The surface of bacterial D-aminoacyl-tRNA deacylase covered by this antibody Fv consisted mainly of a glutamate-rich helix, with its neighbouring loops and parts of another helix and a strand. Every structure and binding outcome described here was predicted by computation, and none was measured.

Target: MKCVVQRVDSCKVFIDDDVYSKIDKGVLVLFCAEKGDDYDKIKWFADKCTNLRIFSDENGKMSLSVKDIDGEMMIVSQFTLAGVVKKGRRPDFTGAMEPELAREFYEKFVEECKKVLGDDKIKTGVFAASMKLDILNNGPVTIILQ

Starting Fv: VH: QVQLQESGPGLVKPSETLSLTCTVSGFLGEFSAVHWVRQAPGKGLEWLGVIFVAWPNYYNTPFTSRLTISVDTSKNQFSLKLSSVTAADTAVYYCARLITYDRIHWGQGTLVTVSS VL: EIVLTQSPDFQSVTPKEKVTITCRASQSAEFVLHWYQQKPDQSPKLLIKHISDSISGIPSRFSGSGSGTDFTLTINSLEAEDAATYYCQQSLSYPRTFGQGTKLEIK

Backbone model:
């Protein structure tokens, strides 16, 4: 399982050029289920993503989580995080979980994050939809969890 | 609203090929998929396989030699062909699609009888 | 292949009673175990996903529990409209598999 977490001032998800969902200050989580993942990994990654200390306190130290600042979380499925480029120019995605099971893992991950932050703090895209993301990364701050 | 509709012949002769079509409303993305499930009269549900628009298909093991599943994205149609049918293949055939997080949509089903 | 075995195959029940249906998997289904209801001459209807997660539009009297290989569907106060066949289904691996079904009839 892989997550990419970005600290954002805002994030918007577009479907067919319309804003589908948006968050203000918080984090964007790009989520990828991989072959062999299980529910314990979902719990571990949800705990890590919601408690990652990447927001500045009064002294400028990164000591606060998205939960601590009462921020929002945008969760978007991104199977291409499983991409491996070792030969040629074409990524290999054979490590990615098949789409139907990956949807169930994504849904369960979203549910686990809602348990920590509350339903009103979580926004999502649409699994497997063609989406455009407008991402205002503040920092920049980007963390790869794997 | 009707999301999936099965169509095909109600009667097929033994040893012939059963052909069914599932017409799906709405947009088809590359990870869109349709499942085929059948139910013999008075029996339980039997999963046959899954067709993806742009991902490898999967088939239930007993059917790998007889079953062909295909998609025509220009018509939003998913097809099932089952060759060399016998009376054991008499069933209601359903197509089903996962639409959103917690919704799966089933067609109404179509009865196919294999008889001389 | 994950084989799902339901118990009982059939149950005659009185309205207002609590009904319990079990599903045992031959190997772990993780969290991806689902329950369907099917009434005569109708398509299956999803009741519970991911062991215990509720589905919009499904009455709260339906609940699910369990983990790993042992799962339970509970109907806390049976209503006459709940007379149907119930199936568990796993989506962890291919082939997808269903339990053999549990038929509930009203006394």
């Amino acid at each position: 399982m892989k997550c990419v977490v970005q600290r954002v001032d805002s994030c918007k998800v577009f479907i067919d050029d319309d804003v589908y969902s948006k968050i203000d200050k918080g984090v964007l989580v790009l989520f990828c289920a991989e072959k062999g993942d299980d529910y314990d990994k979902i719990k571990w990654f949800a705990d890590k993503c919601t408690n990652l200390r990447i927001f500045s306190d009064e002294n400028g130290k990164m000591s606060l989580s998205v939960k601590d600042i009462d921020g929002e979380m945008m969760i978007v499925s991104q199977f291409t995080l499983a991409g491996v480029v070792k030969k040629g120019r074409r990524p290999d995605f054979t490590g990615a979980m098949e789409p139907e099971l990956a949807r169930e893992f994504y849904e369960k991950f979203v549910e686990e994050c809602k348990k920590v932050l509350g339903d009103d703090k979580i926004k999502t895209g649409v699994f497997a939809a063609s989406m455009k993301l407008d991402i205002l990364n503040n920092g920049p701050v980007t963390i790869i969890l794997q | 609203q009707v999301q999936l509709q099965e169509s095909g012949p109600g009667l097929v002769k033994p040893s012939e090929t059963l052909s069914l079509t599932c017409t799906v409303s709405g947009f088809l993305g590359e990870f869109s998929a349709v499942h085929w499930v059948r139910q013999a009269p008075g029996k339980g549900l039997e999963w046959l396989g899954v067709i993806f628009v742009a991902w490898p298909n999967y088939y239930n093991t007993p059917f790998t030699s007889r079953l062909t599943i295909s998609v025509d994205t220009s018509k939003n149609q998913f097809s099932l062909k089952l060759s060399s049918v016998t009376a054991a293949d008499t069933a209601v055939y359903y197509c089903a699609r996962l639409i959103t997080y917690d919704r799966i949509h089933w067609g109404q089903g179509t009865l196919v009888t294999v008889s001389s | 292949e994950i084989v799902l075995t339901q118990s009982p195959d059939f149950q005659s029940v009185t309205p207002k009673e609590k009904v319990t249906i079990t599903c045992r998997a031959s190997q772990s289904a993780e969290f991806v175990l689902h329950w369907y209801q099917q009434k005569p001459d109708q398509s299956p209807k999803l009741l519970i996903k991911h062991i215990s997660d509720s589905i919009s539009g499904i009455p709260s009297r339906f609940s699910g529990s369990g983990s790993g290989t042992d799962f339970t569907l509970t109907i806390n106060s049976l209503e006459a409209e709940d007379a149907a066949t119930y199936y568990c289904q796993q989506s962890l691996s291919y082939p997808r598999t269903f339990g053999q079904g549990t038929k509930l009839e009203i006394k």

Binder residues are marked HC (heavy chain) or LC (light chain), and unmarked residues belong to the target. Numbering is sequential along each chain. The template means the best design so far.

Trial 1 changed HC phenylalanine 52 to leucine, HC leucine 98 to aspartate and HC threonine 100 to aspartate. The phenylalanine had rested on Pro99 and Glu100 and the leucine on Arg103, while the threonine grazed Arg103 and Glu107. Under these mutations, predicted affinity held about steady. HC Leu52 lost Pro99, but HC Asp98 made a backbone hydrogen bond with Arg103 and LC Arg96 paired with Glu100, perhaps compensating. The template stayed.

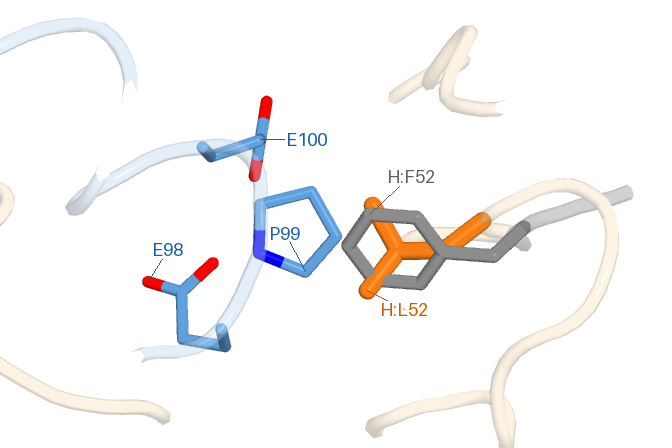
HC phenylalanine 52 to leucine beside Glu98, Pro99 and Glu100, with the old side chain gray, the new orange and the target blue. The close-ups each come from a single predicted structure, whose polar contacts are dashed; the text goes by what most predictions agree on, which may be fewer bonds.

Trial 2 changed HC tyrosine 101 to phenylalanine in CDR-H3. The tyrosine had hydrogen-bonded to Thr124 and lain against Glu107, with a backbone hydrogen bond there. By the model's reckoning, the variant was a stronger binder, and it became the template. The phenylalanine kept the Glu107 interactions and packed against Thr124. This spot probably suited a plain ring better than a hydroxyl, which is costly to strip of water.

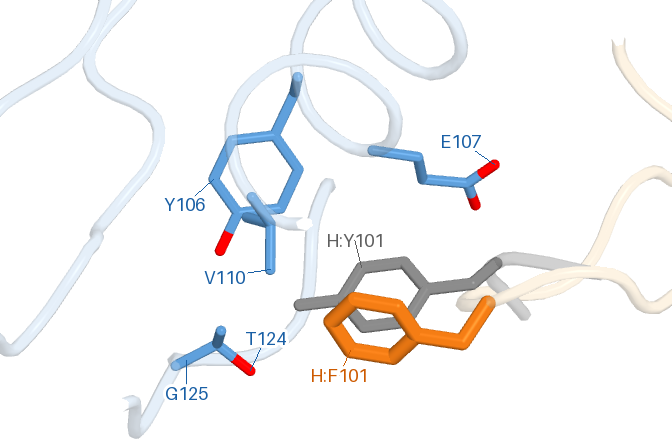
HC tyrosine 101 to phenylalanine, near Glu107, Val110 and Thr124.

Trial 3 changed HC phenylalanine 27 to valine, HC phenylalanine 31 to isoleucine and LC tyrosine 94 to arginine. The first had touched Ser130, the second Phe79, Pro99 and Ala128, and the third had hydrogen-bonded to Glu98. The modelled interface became neither stronger nor weaker, and the template stayed. None of the new residues held a contact, but the pose shifted, and new packing on Phe127 and Phe79 may have compensated.

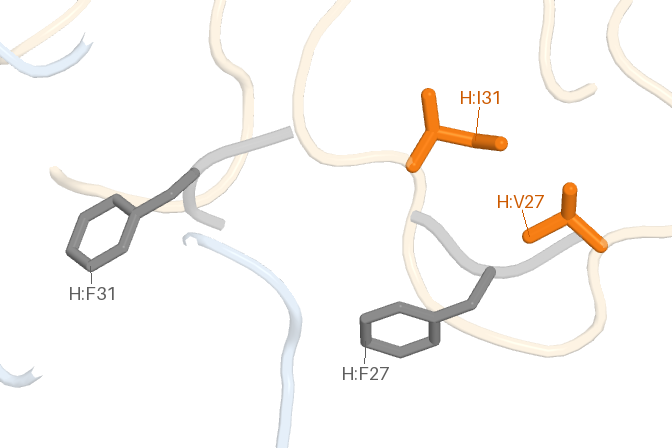
HC phenylalanine 31 to isoleucine and HC phenylalanine 27 to valine, with the old binder laid onto the new pose.

Trial 4 changed HC isoleucine 99 to glutamate and HC aspartate 102 to glycine. The isoleucine had brushed Arg103 and Glu107, and the aspartate had no lasting contact. The mutant was expected to bind more avidly and became the template. Both new residues only grazed the target, but HC Thr100 settled against Glu107. Glycine's flexibility may have helped seat the loop, although neither mutation was tested alone.

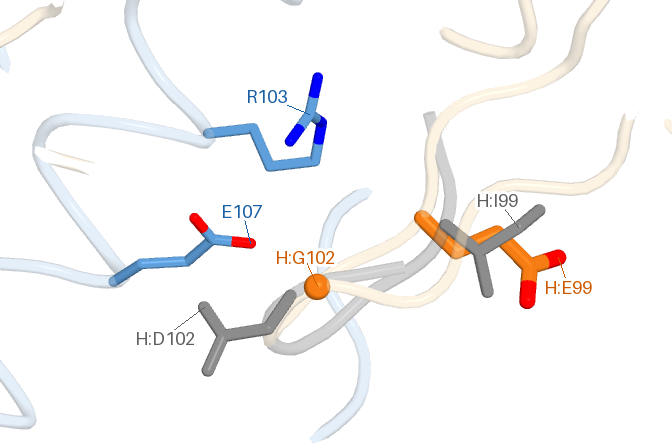
HC isoleucine 99 to glutamate and HC aspartate 102 to glycine, near Arg103 and Glu107.

Trial 5 changed LC valine 32 to leucine, LC aspartate 53 to glutamate and LC tyrosine 94 to methionine. The valine had touched Leu101 and Glu104, the aspartate had paired with Lys108, and the tyrosine had hydrogen-bonded to Glu98. The predicted complex was far less tight and was dropped. Each position kept its partners, but methionine lost the hydrogen bond, LC Glu53 approached the like-charged Glu111, and HC Thr100 lost its packing. Any of these could have contributed.

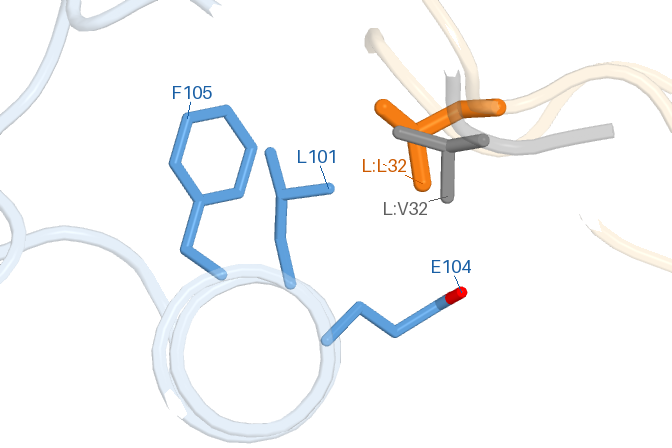
LC valine 32 to leucine, near Leu101, Glu104 and Phe105.

Trial 6 changed HC isoleucine 104 to aspartate and LC tyrosine 94 to methionine. Only the tyrosine had a steady partner, Glu98. The change seemed to hurt predicted binding and was not kept. Methionine still touched Glu98 without hydrogen-bonding, and HC Asp104 made no contact. HC Thr100 lost its packing and HC Phe101 its backbone bond, suggesting that CDR-H3 was also disturbed.

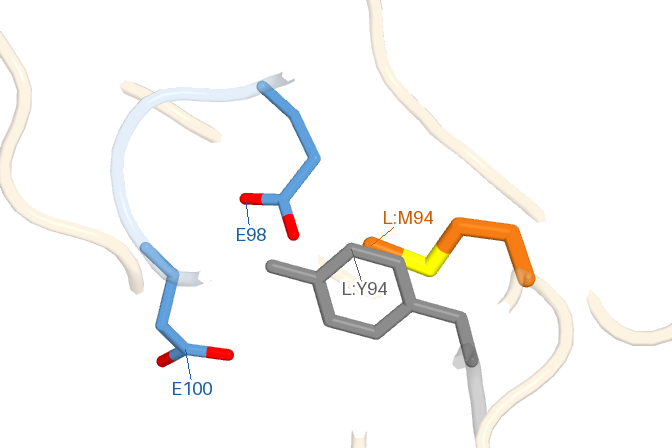
LC tyrosine 94 to methionine, near Glu98 and Glu100.

Trial 7 changed HC phenylalanine 101 to tyrosine and HC arginine 103 to serine. The ring had nestled among Tyr106, Glu107, Val110 and Thr124, while the arginine had no steady target partner. Computed affinity fell sharply, so the template stayed. Tyrosine retained only the backbone bond to Glu107. This agreed with the preference in trial 2, though removing the arginine may also have altered the loop.

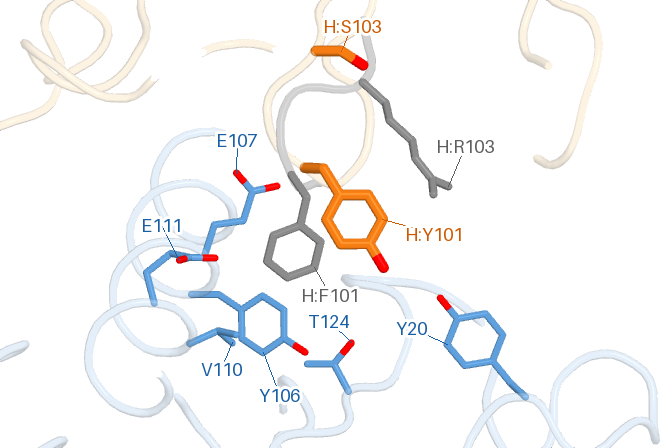
HC phenylalanine 101 to tyrosine and HC arginine 103 to serine, near Tyr106, Glu107, Val110 and Thr124.

Trial 8 changed HC glutamate 30 to valine, HC phenylalanine 101 to asparagine and LC histidine 50 to lysine. The glutamate had grazed Phe79, the ring had covered the Val110 patch, and the histidine had hydrogen-bonded to Glu104 and touched Lys108. The model judged this a far weaker binder, and it was dropped. LC Lys50 formed salt bridges with Glu104 and Glu107, but neither new HC residue held a contact. The added charge pairs apparently could not replace the lost packing.

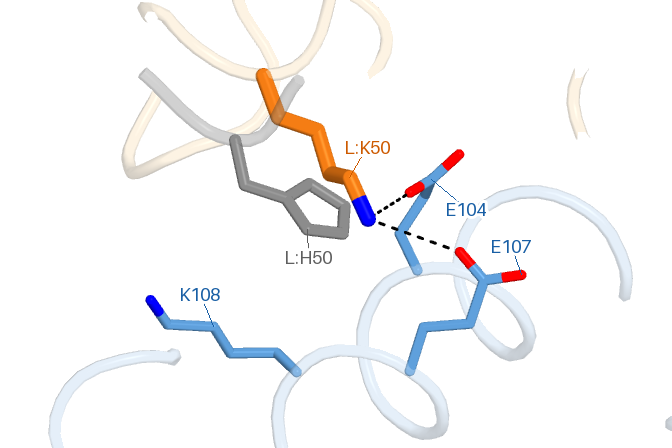
LC histidine 50 to lysine, near Glu104, Glu107 and Lys108.

Trial 9 combined HC phenylalanine 101 to tyrosine, HC arginine 103 to serine and LC tyrosine 94 to methionine. The old rings had engaged the Val110 patch and Glu98 respectively, and the arginine nothing steadily. The predicted interface became far weaker, leaving the template unchanged. HC Tyr101 merely brushed Glu107 and the Glu98 hydrogen bond vanished. Trial 7 suggested that the HC pair was enough to explain a large loss.

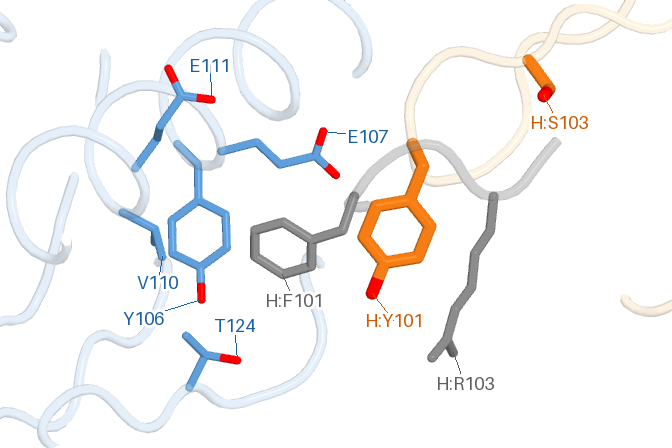
HC phenylalanine 101 to tyrosine and HC arginine 103 to serine, beside Glu107, Val110 and Glu111.

Trial 10 changed only HC phenylalanine 101 to arginine, replacing the ring that lay on Tyr106, Glu107, Val110 and Thr124. The mutant was expected to bind far less avidly and was dropped. The model could not place it reliably, so its contacts were unknown. A flexible, charged side chain probably substituted poorly for a nonpolar ring, even with glutamates nearby.

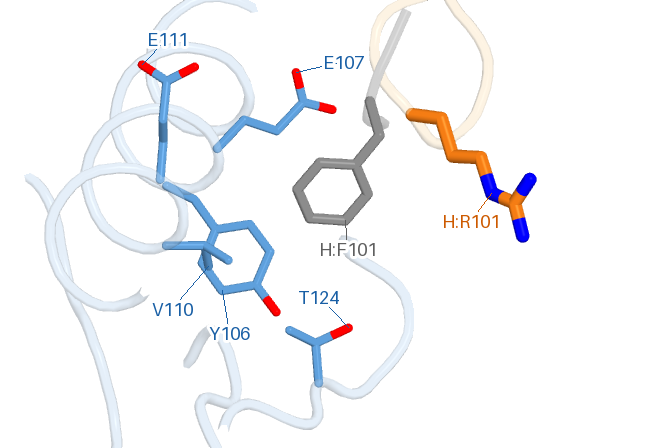
HC phenylalanine 101 to arginine, with Tyr106, Glu107, Val110 and Thr124.

Trial 11 changed HC phenylalanine 31 to valine, HC leucine 98 to lysine and LC serine 91 to leucine. The ring had covered Phe79, Pro99 and Ala128, the leucine had grazed Glu100 and Arg103, and the serine had hydrogen-bonded to Glu104. The modelled complex was about as tight as the template, which stayed. HC Lys98 formed salt bridges with Glu104 and Glu107, plausibly offsetting the lost ring contacts and hydrogen bond.

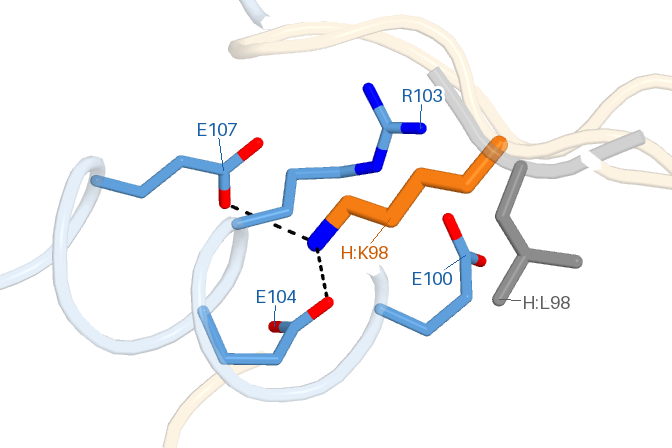
HC leucine 98 to lysine, near Glu100, Arg103, Glu104 and Glu107.

Trial 12 changed LC valine 32 to leucine, at a position touching Leu101 and Glu104. The change seemed to do nothing to predicted binding and was not kept. Leucine met the same partners, so the site apparently tolerated an extra carbon, and this mutation alone did not explain trial 5.

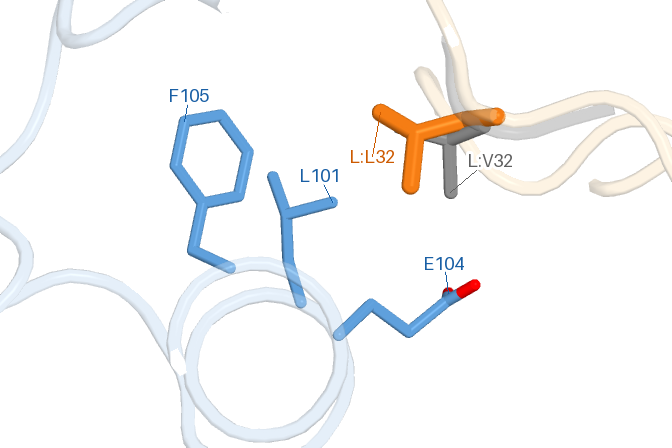
LC valine 32 to leucine, beside Leu101, Glu104 and Phe105.

Trial 13 changed HC asparagine 57 to threonine, at a CDR-H2 position without a steady target contact. Predicted affinity held level, and the template stayed. Threonine likewise found no partner, which probably explained the indifference.

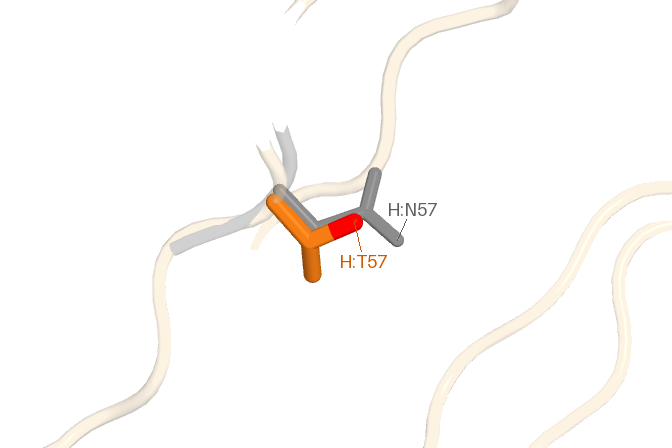
HC asparagine 57 to threonine, with no target residue close enough to draw.

Trial 14 changed HC phenylalanine 31 to histidine, HC leucine 98 to valine and LC arginine 96 to proline. The ring had met Phe79, Pro99 and Ala128, the leucine had skimmed Glu100 and Arg103, and the arginine had paired with Glu98. By the model's reckoning, the variant bound about as well as the template, which was retained. Histidine preserved the ring contacts and valine leaned on Arg103. Proline lost the salt bridge, which was perhaps dispensable.

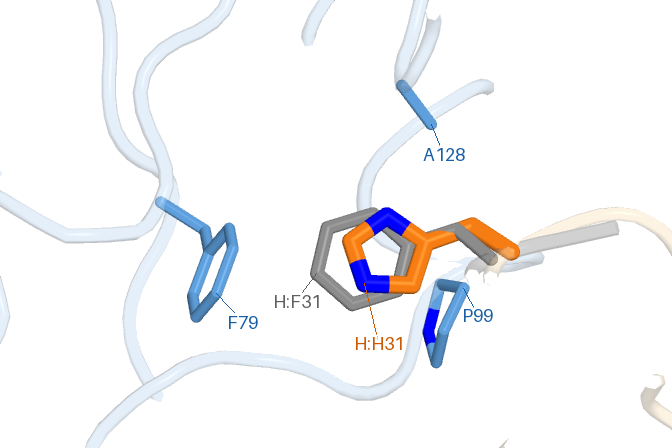
HC phenylalanine 31 to histidine, near Phe79, Pro99 and Ala128.

Trial 15 changed HC glutamate 30 to proline, HC serine 32 to threonine and LC alanine 29 to valine. Only the glutamate had reached the target, grazing Phe79. The predicted interface became stronger, and this design became the template. Proline brushed Ala128 and the others made no steady contact, so contacts did not explain the gain. Proline and branched side chains restrict backbones and may have steadied the loops.

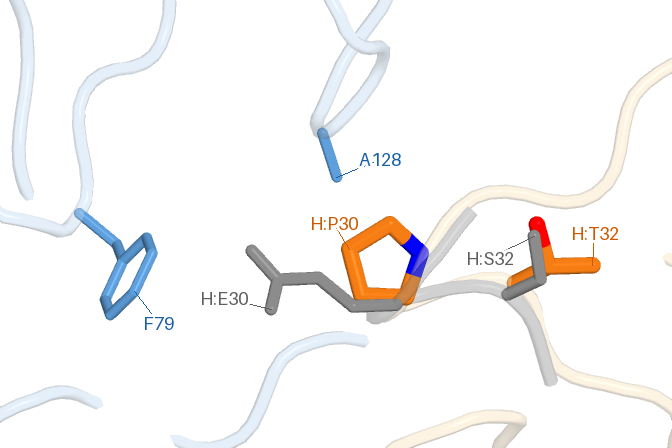
HC glutamate 30 to proline and HC serine 32 to threonine, near Phe79 and Ala128.

Trial 16 changed HC asparagine 57 to threonine, HC leucine 98 to phenylalanine and LC aspartate 53 to glutamate. The asparagine had lacked a partner, the leucine had grazed Glu100 and Arg103, and the aspartate had paired with Lys108. The mutant was expected to bind more avidly and was kept. Contacts at the HC positions were unchanged, while the longer LC Glu53 held Lys108 and also packed against Glu111 despite their like charges. That reach may have helped, but no single mutation could be credited.

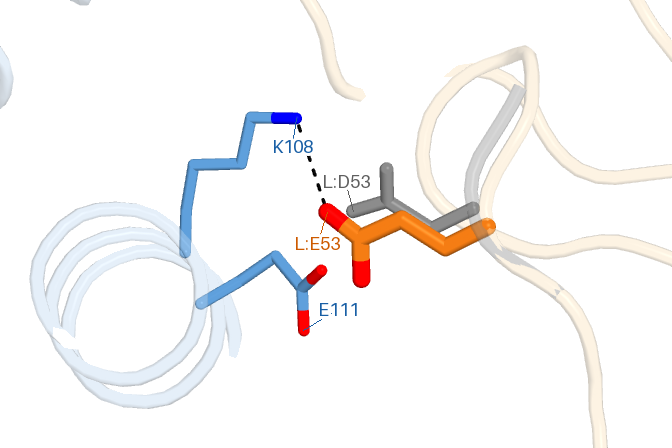
LC aspartate 53 to glutamate, near Lys108 and Glu111.

The best design overall carried the mutations of trials 2, 4, 15 and 16. It was predicted to bind far better than the starting Fv, with a confidently modelled interface.

Final Fv: VH: QVQLQESGPGLVKPSETLSLTCTVSGFLGPFTAVHWVRQAPGKGLEWLGVIFVAWPTYYNTPFTSRLTISVDTSKNQFSLKLSSVTAADTAVYYCARFETFGRIHWGQGTLVTVSS VL: EIVLTQSPDFQSVTPKEKVTITCRASQSVEFVLHWYQQKPDQSPKLLIKHISESISGIPSRFSGSGSGTDFTLTINSLEAEDAATYYCQQSLSYPRTFGQGTKLEIK

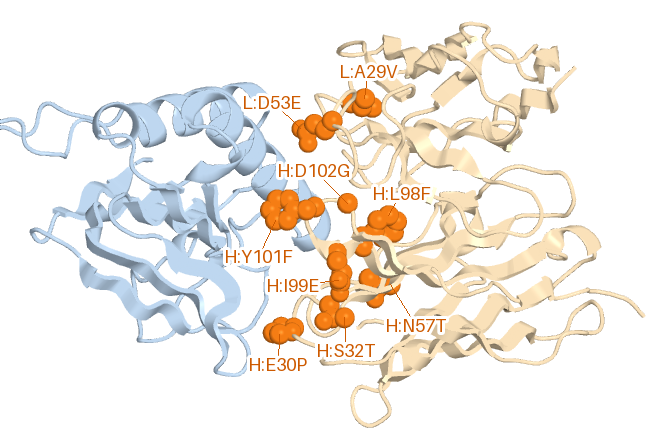
The final complex, with the target pale blue, the binder pale orange and side chains differing from the start as orange spheres.

The predictions most clearly favored phenylalanine at HC 101, against Glu107, Val110 and Thr124, with HC Thr100 packed alongside. They also favored designs combining glutamate at HC 99 with glycine at HC 102, and more constrained residues in the first CDR loops. The interface retained aromatic packing from HC Phe31, HC Phe52 and HC Trp55 around Pro99, and from LC Phe31 around Tyr39 and Phe105, although the first two could be exchanged in combination with other mutations. Hydrogen bond donors met the glutamates: HC His35 at Glu100, LC Tyr94 at Glu98, and LC His34, LC His50 and LC Ser91 at Glu104. An acid at LC 53 answered Lys108, and either valine or leucine suited LC 32. The predictions disfavored polar or charged replacements at HC 101 and combinations that unseated HC Thr100. Methionine at LC 94, though never tested alone, appeared only in designs predicted to bind more weakly.